The target is a dodecin domain-containing protein from the Patescibacteria group.

Target sequence: MTIIKIRELIGVSEKSFEDALKNIVEHETGKGKNVTGAKVISQSVSVEDGKVREYKVNAKLAYLWKEE

Starting antibody Fv, with its heavy chain (HC) and light chain (LC) each numbered sequentially: VH: QVQLQQSGPRLVRPSQTLSLTCAISGDSVNKRLLLWSWIRQSPSRGLEWLGRTLYFKGWRNYYAVSVKSRITVNPDTSRNQFTLQLNSVTPEDTALYYCARIDAADPGDSAFDYWGQGTLVTVSS VL: QSALTQPASVSGSPGQSITISCTGTSSDVEGYNFFSWYQQHPDKAPKVLLYDVSKRASGVSSRFSGSKSGNTASLTISGLQAEDQADYHCSSDAIKNITVFGGGTKLTVL

Structure prediction before any mutation:
């Protein structure tokens, strides 16, 4: 009846890892998907000219799926 | 069967507002997880997504940066349709305009599965 | 300009396999998971072929397949046929709830 579906996605931000995670969650909820949680798998950055350019979060998002 | 039927004027003068309508049959504009978009196509820019509307705890609209200051996408539940309004048009807005749907019921599904027939709009004096 | 880059044209002979690439400008190999592909014949609206990188839309031949490596998605058409001559478009959902398209690829079957 109630199913949790899991998708692994990457979020990015020029500001922070926290913002990168927020971006991916809001990207999914902004489409009307029912995201109920996220688990961070890894974090990475890109570096350009000696400075951090992008903050990246690889996360598993949990979606509430209701089969009715 | 889901069908998207477009209507609207095919000639618009510069500085005026372009308005197009997409009438929906076989589904409801306010159905949860359906995303309703406008896309245009020109030889110089190819396909260009303009914006979308969807109903999720209220109406939500998202617009491409390139047109964000000029665009409105308006749903109309009583007529089961959604409209494009693009203000202050120039000849660079001349394009073939499509409405299209995404069914986002599957977490990974984000493709435009139904398209309108297309409306060629010319912006010219 | 476009956040997704496709070759302007590709060609192949009947029976060959061809691959059309679609590359994002980000260096993040995991940054785009929502690639889709559309086929467009002249004077027709685009028709979805693939979504979620590799899932075929209903009624689409198994000759069409998709993959992703790094920030490049690929559409492969095996057993090329004359009716495959068309324009092919990729798209992806970018961060901030916007959709972007590639510039399109004209496939010629010789």
């Amino acid at each position: 009846m109630t199913i949790i579906k899991i998708r692994e996605l990457i979020g990015v931000s020029e500001k922070s890892f926290e913002d990168a995670l927020k971006n991916i969650v809001e990207h999914e909820t902004g489409k009307g998907k029912n995201v109920t949680g996220a688990k961070v798998i890894s974090q990475s950055v890109s570096v350009e000219d000696g400075k951090v350019r992008e903050y990246k979060v690889n996360a598993k998002l949990a979606y509430l799926w209701k089969e009715e | 069967q889901v069908q998207l039927q477009q209507s609207g004027p095919r000639l618009v003068r510069p500085s005026q507002t372009l308005s197009l309508t997409c009438a929906i049959s076989g589904d409801s504009v306010n159905k949860r997880l359906l995303l309703w978009s406008w896309i245009r196509q020109s030889p110089s820019r190819g396909l260009e997504w303009l914006g979308r509307t969807l109903y999720f705890k209220g109406w939500r609209n998202y617009y491409a940066v390139s047109v964000k200051s000029r665009i409105t996408v308006n749903p109309d539940t009583s007529r089961n349709q959604f409209t494009l309004q693009l203000n202050s048009v120039t000849p660079e807005d001349t394009a073939l305009y499509y409405c299209a749907r995404i069914d986002a019921a599957d977490p990974g599904d984000s493709a435009f599965d139904y398209w309108g027939q297309g409306t060629l709009v010319t912006v010219s004096s | 300009q476009s956040a997704l880059t496709q070759p302007a044209s590709v060609s192949g002979s009947p029976g060959q396999s061809i691959t059309i690439s679609c590359t994002g400008t980000s260096s993040d190999v995991e940054g785009y998971n929502f690639f889709s592909w559309y086929q467009q014949h002249p004077d027709k609206a685009p028709k979805v072929l693939l979504y979620d990188v590799s899932k075929r839309a209903s009624g689409v031949s198994s000759r069409f397949s998709g993959s992703k490596s790094g920030n490049t998605a690929s559409l492969t058409i095996s057993g090329l046929q004359a009716e495959d001559q068309a324009d092919y478009h990729c798209s992806s959902d970018a961060i901030k709830n916007i959709t972007v398209f590639g510039g399109g690829t004209k496939l010629t079957v010789l």

Every structure and outcome here is a computed prediction, and nothing has been measured.

Problem: LC Ile95, in CDR-L3, rests against target Asn23. What does LC Ile95Leu do?

Solution: Predicted binding is essentially unchanged, so the starting design remains the current lead. Leucine lies against target Val12 and His27 instead, and HC Asp106 gains a salt bridge to target Lys5. The two similar hydrophobic side chains seem interchangeable here.

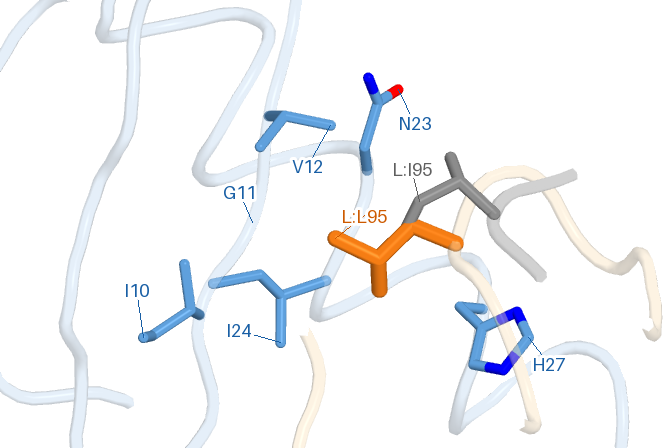
LC Ile95Leu, with the old side chain in gray, the new one in orange, and target residues including Val12, Asn23 and His27 in blue. Here and below, any dashes link polar atoms that lie close in one sampled model; the description keeps to bonds found in a majority of the models.

Problem: HC Ser110, in CDR-H3, grazes target Lys31, while LC Asp93, in CDR-L3, forms a salt bridge with that lysine. How does a variant with HC Ser110Thr and LC Asp93Thr fare?

Solution: It is expected to be a weaker binder and is dropped. The variant cannot be placed reliably on the target. Losing the salt bridge without a replacement may matter, but neither mutation can be singled out.

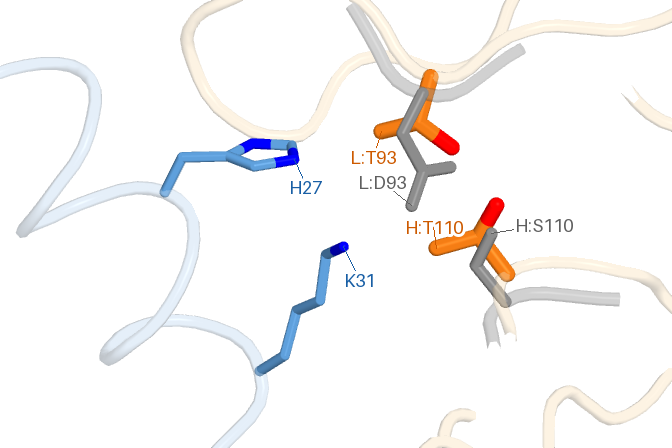
LC Asp93Thr and HC Ser110Thr with target His27 and Lys31.

Problem: LC Asp52, in CDR-L2, pairs with target Arg7, much as LC Asp93 does with target Lys31. What happens with LC Asp52Trp and LC Asp93Trp together?

Solution: The pair is predicted to be harmless but no advance, and the current lead stays. LC Trp52 finds no lasting partner, while LC Trp93 lies against target His27 and Lys31. HC Asp109 picks up a salt bridge to target Arg7 and HC Phe56 reaches target Lys33 and Asn34, though LC Asn33 and Ile95 lose contacts. Gains and losses plausibly cancel.

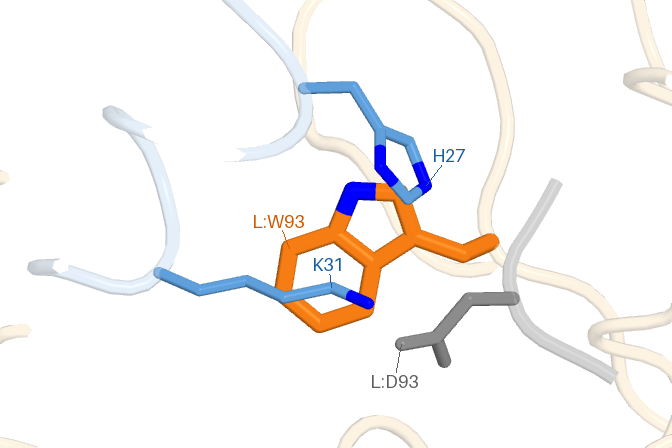
LC Asp93Trp with target His27 and Lys31.

Problem: LC Asp93Lys reverses the charge on the residue that pairs with target Lys31. What is its effect alone?

Solution: Predicted binding is reduced, and the aspartate stays. No trustworthy binding arrangement emerges, but swapping attraction to target Lys31 for repulsion is a likely cause.

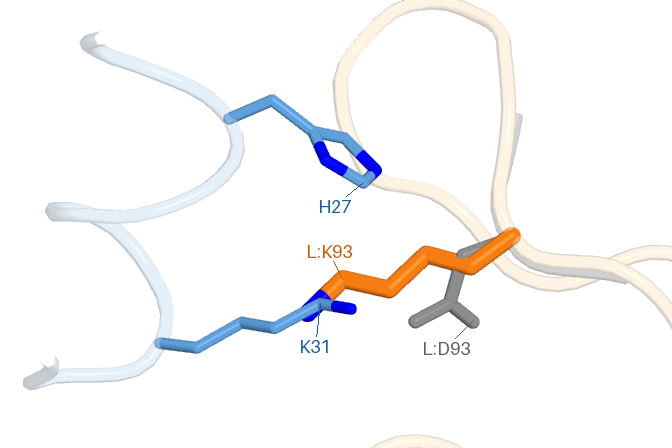
LC Asp93Lys, overlaid on the earlier design's pose, with target His27 and Lys31.

Problem: LC Phe34, in CDR-L1, sits against target Leu9. What comes of adding a hydroxyl with LC Phe34Tyr?

Solution: The variant is predicted to bind more tightly and becomes the current lead. Tyrosine keeps the contact with target Leu9, also touches Arg7 and Glu28, and hydrogen bonds to that glutamate. HC Ser110 gains a hydrogen bond to target Lys31 as well. A ring with a polar tip probably suits this patch, where a hydrophobic residue has charged neighbors.

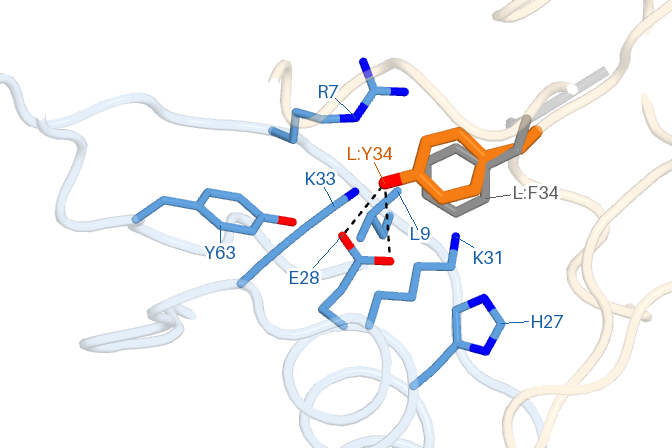
LC Phe34Tyr among target residues including Arg7, Leu9 and Glu28.

Problem: HC Leu54, in CDR-H2, leans on target Lys31. LC Asn97, in CDR-L3, touches target His27 and Gly30 and makes backbone-mediated hydrogen bonds with Glu26 and His27. What follows from HC Leu54Trp with LC Asn97Gly?

Solution: Predicted binding is improved, and both mutations enter the current lead. The antibody shifts on the target. HC Trp54 covers target Gly30 and Lys31 and hydrogen bonds to the Gly30 backbone, while LC Gly97 only brushes target His27. HC Phe56 also reaches target Gly30 and Lys31, and HC Asp106 pairs with target Lys5, although some contacts disappear, including the HC Ser110 hydrogen bond. Tryptophan's broad ring may suit the exposed backbone at a glycine, but the two mutations' effects cannot be separated.

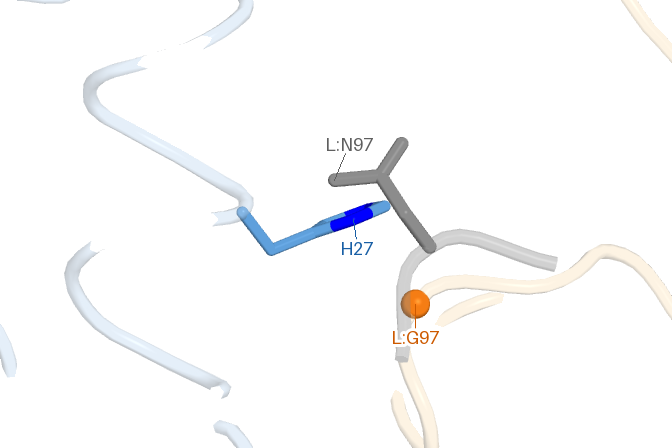
LC Asn97Gly beside target His27, with the old binder overlaid on the new pose.

Problem: HC Arg52, in CDR-H2, holds a positive charge near target Lys31, which is also positive. Does HC Arg52Thr make a difference?

Solution: Predicted binding is about the same, and the mutation is not kept. Threonine has no stable contact with the target, while LC Asn33 and Lys96 gain hydrogen bonds to target Glu8 and His27, respectively. The neighboring positive charges apparently cost little.

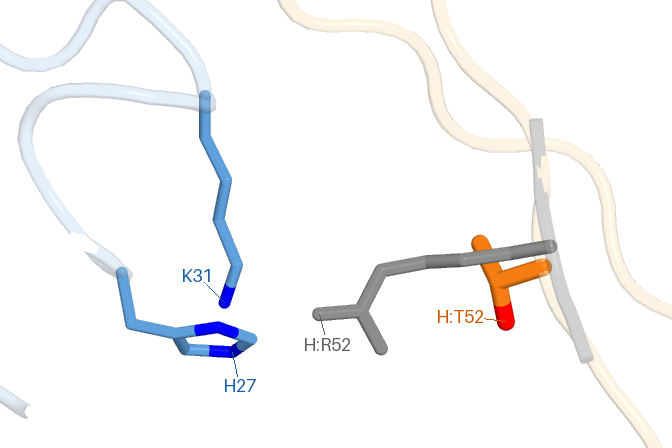
HC Arg52Thr with target His27 and Lys31.

Problem: HC Gly108, in CDR-H3, just reaches target Arg7. What if HC Gly108His gives it a side chain?

Solution: The mutation is predicted to be harmless, with no clear gain, so the current lead stands. Histidine rests on target Lys5 and hydrogen bonds to the backbone of Ile6. The contacts do not explain why these additions bring no benefit.

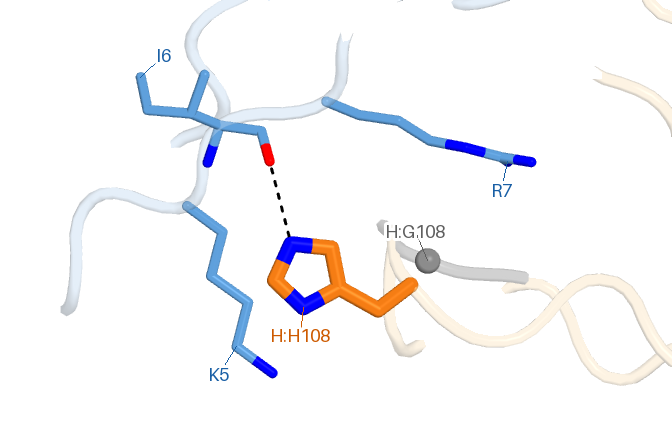
HC Gly108His with target Lys5, Ile6 and Arg7.

Problem: HC Phe56, in CDR-H2, spans target Gly30, Lys31 and Gly32, and HC Asp106, in CDR-H3, forms a salt bridge with target Lys5. How do HC Phe56Met and HC Asp106Asn play out together?

Solution: This variant is predicted to bind more weakly and is set aside. Methionine keeps both target glycines but loses Lys31, and the neutral asparagine gives up the salt bridge and only skims target Trp65. Either loss could be responsible.

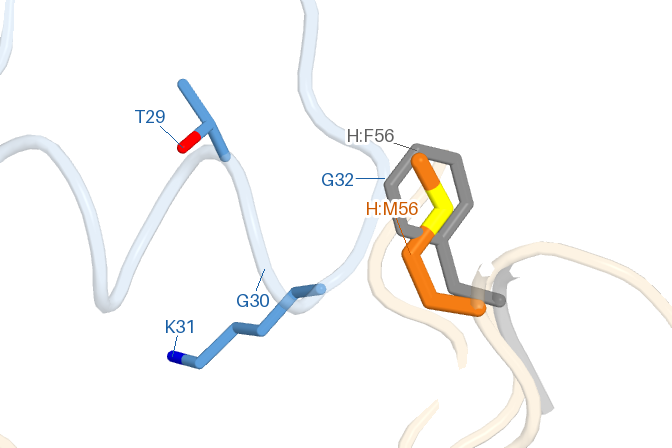
HC Phe56Met with target Thr29, Gly30, Lys31 and Gly32.

Problem: HC Gly108 and LC Gly97 make only glancing contact with target Arg7 and His27, respectively. What is the result of HC Gly108Ser combined with LC Gly97Asn, a return to the starting residue?

Solution: The result is expected to be a stronger binder, and it becomes the current lead. LC Asn97 now rests on target His27 and hydrogen bonds to both His27 and Lys31, a different arrangement from its original one. HC Ser108 lightly touches target Lys5 and Arg7. The asparagine's bonds offer a plausible explanation, though the serine could also contribute by shaping its loop.

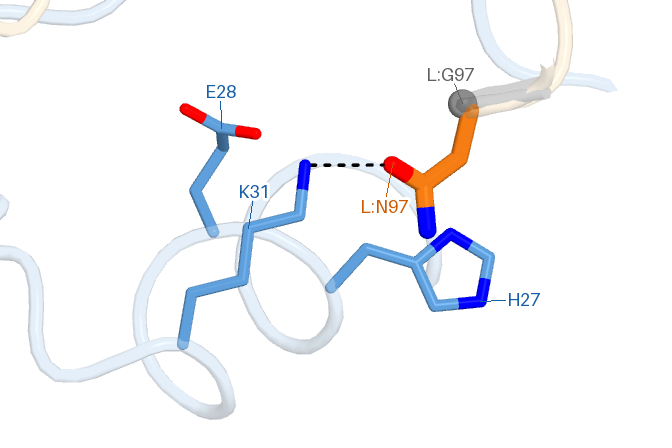
LC Gly97Asn with target His27, Glu28 and Lys31.

Problem: HC Pro107, in CDR-H3, nestles against target Tyr63 and Trp65, and its backbone hydrogen bonds to target Arg7. What does HC Pro107Ala change?

Solution: The mutation is predicted to be harmful, so proline stays. Alanine keeps the backbone bond and leans on target Arg7, but loses both aromatic partners. HC Asp106 also leaves target Trp65, while HC Asp109 gains salt bridges to target Lys31 and Lys33 but nears the like-charged Glu28. Proline probably supplies both a fit against the rings and a useful loop shape.

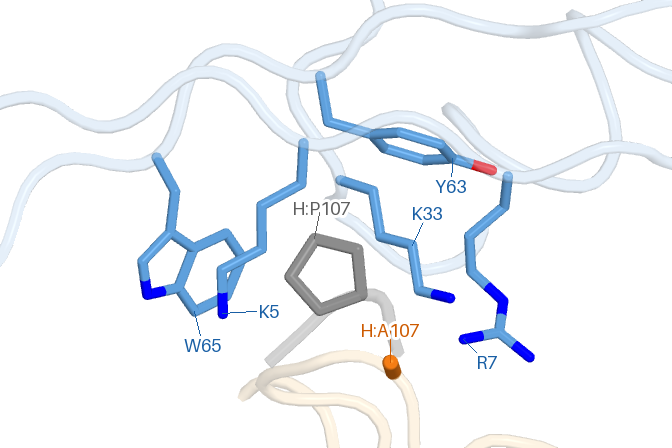
HC Pro107Ala among target residues including Arg7, Tyr63 and Trp65.

Problem: LC Val29, in CDR-L1, touches target Ser44. How does LC Val29Ile, one carbon larger, compare?

Solution: Predicted binding is greatly reduced, and valine is retained. Isoleucine still touches target Ser44, but LC Asp93 loses the salt bridge it makes with target Arg7 in the current lead. The extra bulk may disturb the neighboring loops, though the contacts do not account for so large a drop.

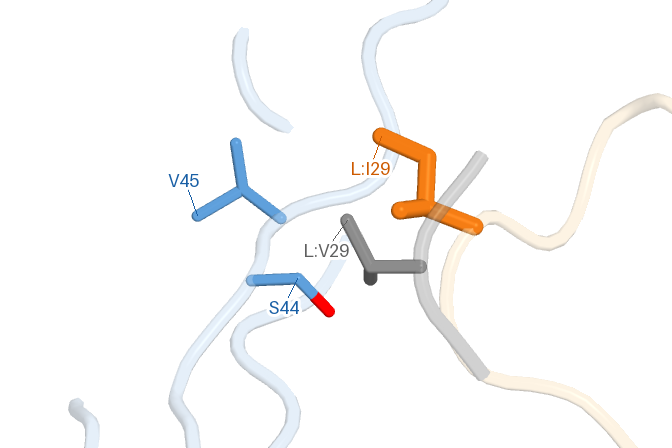
LC Val29Ile with target Ser44 and Val45.

Problem: HC Leu33, in CDR-H1, lies over target Gly32 and Lys33, and LC Val29 meets target Ser44. What if both become polar, through HC Leu33Asn and LC Val29Gln?

Solution: A weaker binder is expected, and neither mutation is kept. HC Asn33 scarcely reaches target Lys31, LC Gln29 has no consistent partner, and HC Leu35 loses its contact with target Lys31. Lost nonpolar packing at either site is a reasonable explanation.

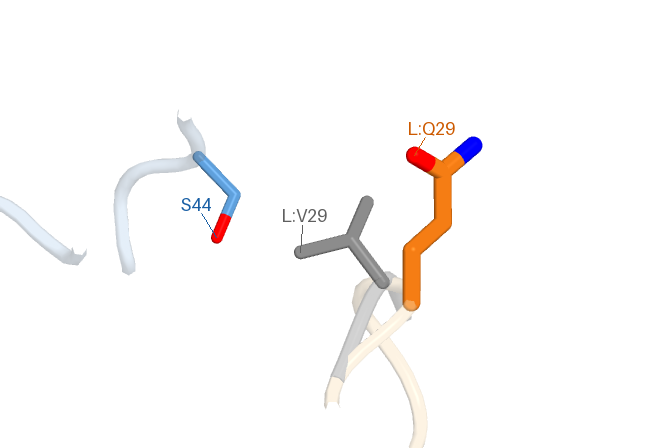
LC Val29Gln with target Ser44.

Problem: HC Arg32, in CDR-H1, hydrogen bonds to the backbone of target Gly32, while HC Pro107 engages target Arg7, Tyr63 and Trp65. Where do HC Arg32Leu and HC Pro107Phe take the design?

Solution: Together they are predicted to be harmful, and the current lead stays. Leucine makes no lasting contact. Phenylalanine touches target Lys5, Arg7, Tyr63 and Trp65, but the backbone bond to Arg7 is gone, and HC Asp106 loses its hold on target Lys5 and Trp65. Broader packing seems not to repay the lost polar interactions, although the blame cannot be divided between the mutations.

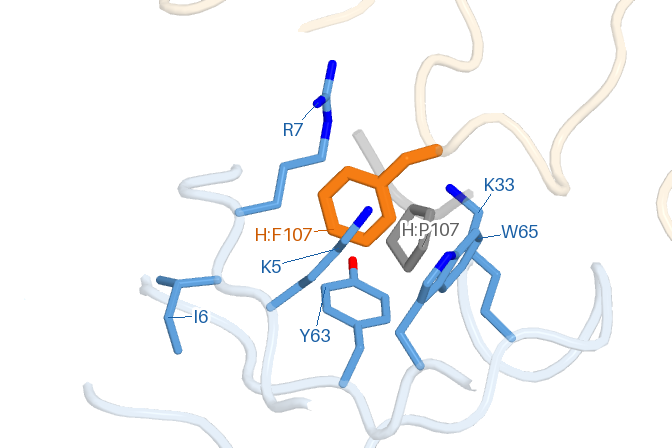
HC Pro107Phe among target residues including Lys5, Arg7, Tyr63 and Trp65.

Problem: HC Arg60, in CDR-H2, rests on target Gly30, and LC Asn97 hydrogen bonds to target His27 and Lys31. What do HC Arg60Asn and LC Asn97Gln do?

Solution: The variant is predicted to bind more weakly and is not adopted. HC Asn60 hardly reaches target Gly30. LC Gln97 still touches target His27, but hydrogen bonds to the backbone of target Ile10 in place of its former partners. Side-chain length may matter at either position.

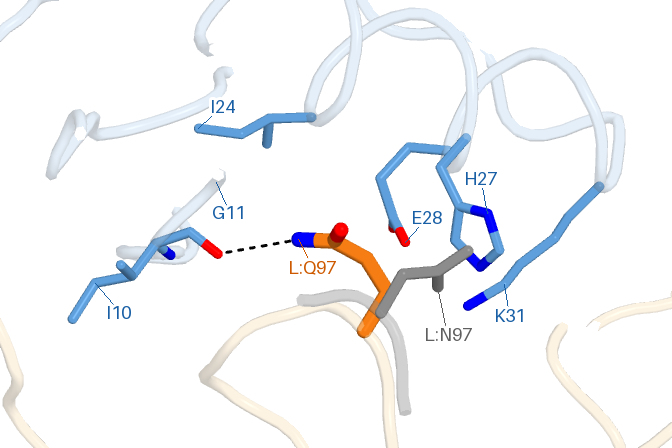
LC Asn97Gln among target residues including Ile10, His27 and Lys31.

The best design overall carries HC Leu54Trp, HC Gly108Ser and LC Phe34Tyr, with LC Asn97 restored. It is predicted to bind far more tightly than the starting design, with moderate confidence in the modelled interface.

Final sequence: VH: QVQLQQSGPRLVRPSQTLSLTCAISGDSVNKRLLLWSWIRQSPSRGLEWLGRTWYFKGWRNYYAVSVKSRITVNPDTSRNQFTLQLNSVTPEDTALYYCARIDAADPSDSAFDYWGQGTLVTVSS VL: QSALTQPASVSGSPGQSITISCTGTSSDVEGYNYFSWYQQHPDKAPKVLLYDVSKRASGVSSRFSGSKSGNTASLTISGLQAEDQADYHCSSDAIKNITVFGGGTKLTVL

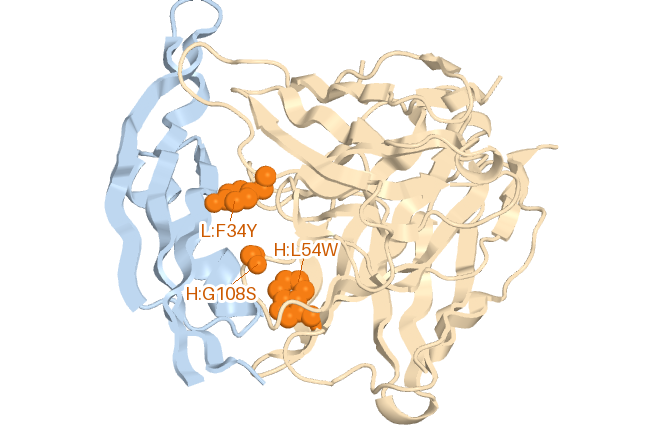
The whole final complex, with the target in pale blue, the binder in pale orange, and side chains that differ from the start as orange spheres.

The predictions favor a binder that covers the end of the target's helix and the following loop, from His27 to Lys33. Aromatic HC Trp54 and Phe56 and nonpolar HC Leu33 and Leu35 provide the packing, with the long HC Arg60 alongside. HC Arg32 and the short amide of LC Asn97 add hydrogen bonds. Most of the evidence here comes from paired mutations, so individual contributions are uncertain.

On the target's strands, the predictions favor proline at HC 107 against target Tyr63 and Trp65, and acidic side chains at HC 106 and LC 93 facing target Lys5 and Arg7. Tyrosine at LC 34 is the only mutation predicted to help on its own, and in the final pose it hydrogen bonds to the backbone of target Glu8. LC Ala94 and Lys96 pair backbone to backbone with target Ile10, and a compact valine is preferred at LC 29.

The predictions argue against enlarging LC Val29, putting a positive charge at LC 93, or replacing HC Pro107. HC 52, HC 108 and LC 95 appear more forgiving, though extra contacts there do not by themselves mean tighter predicted binding.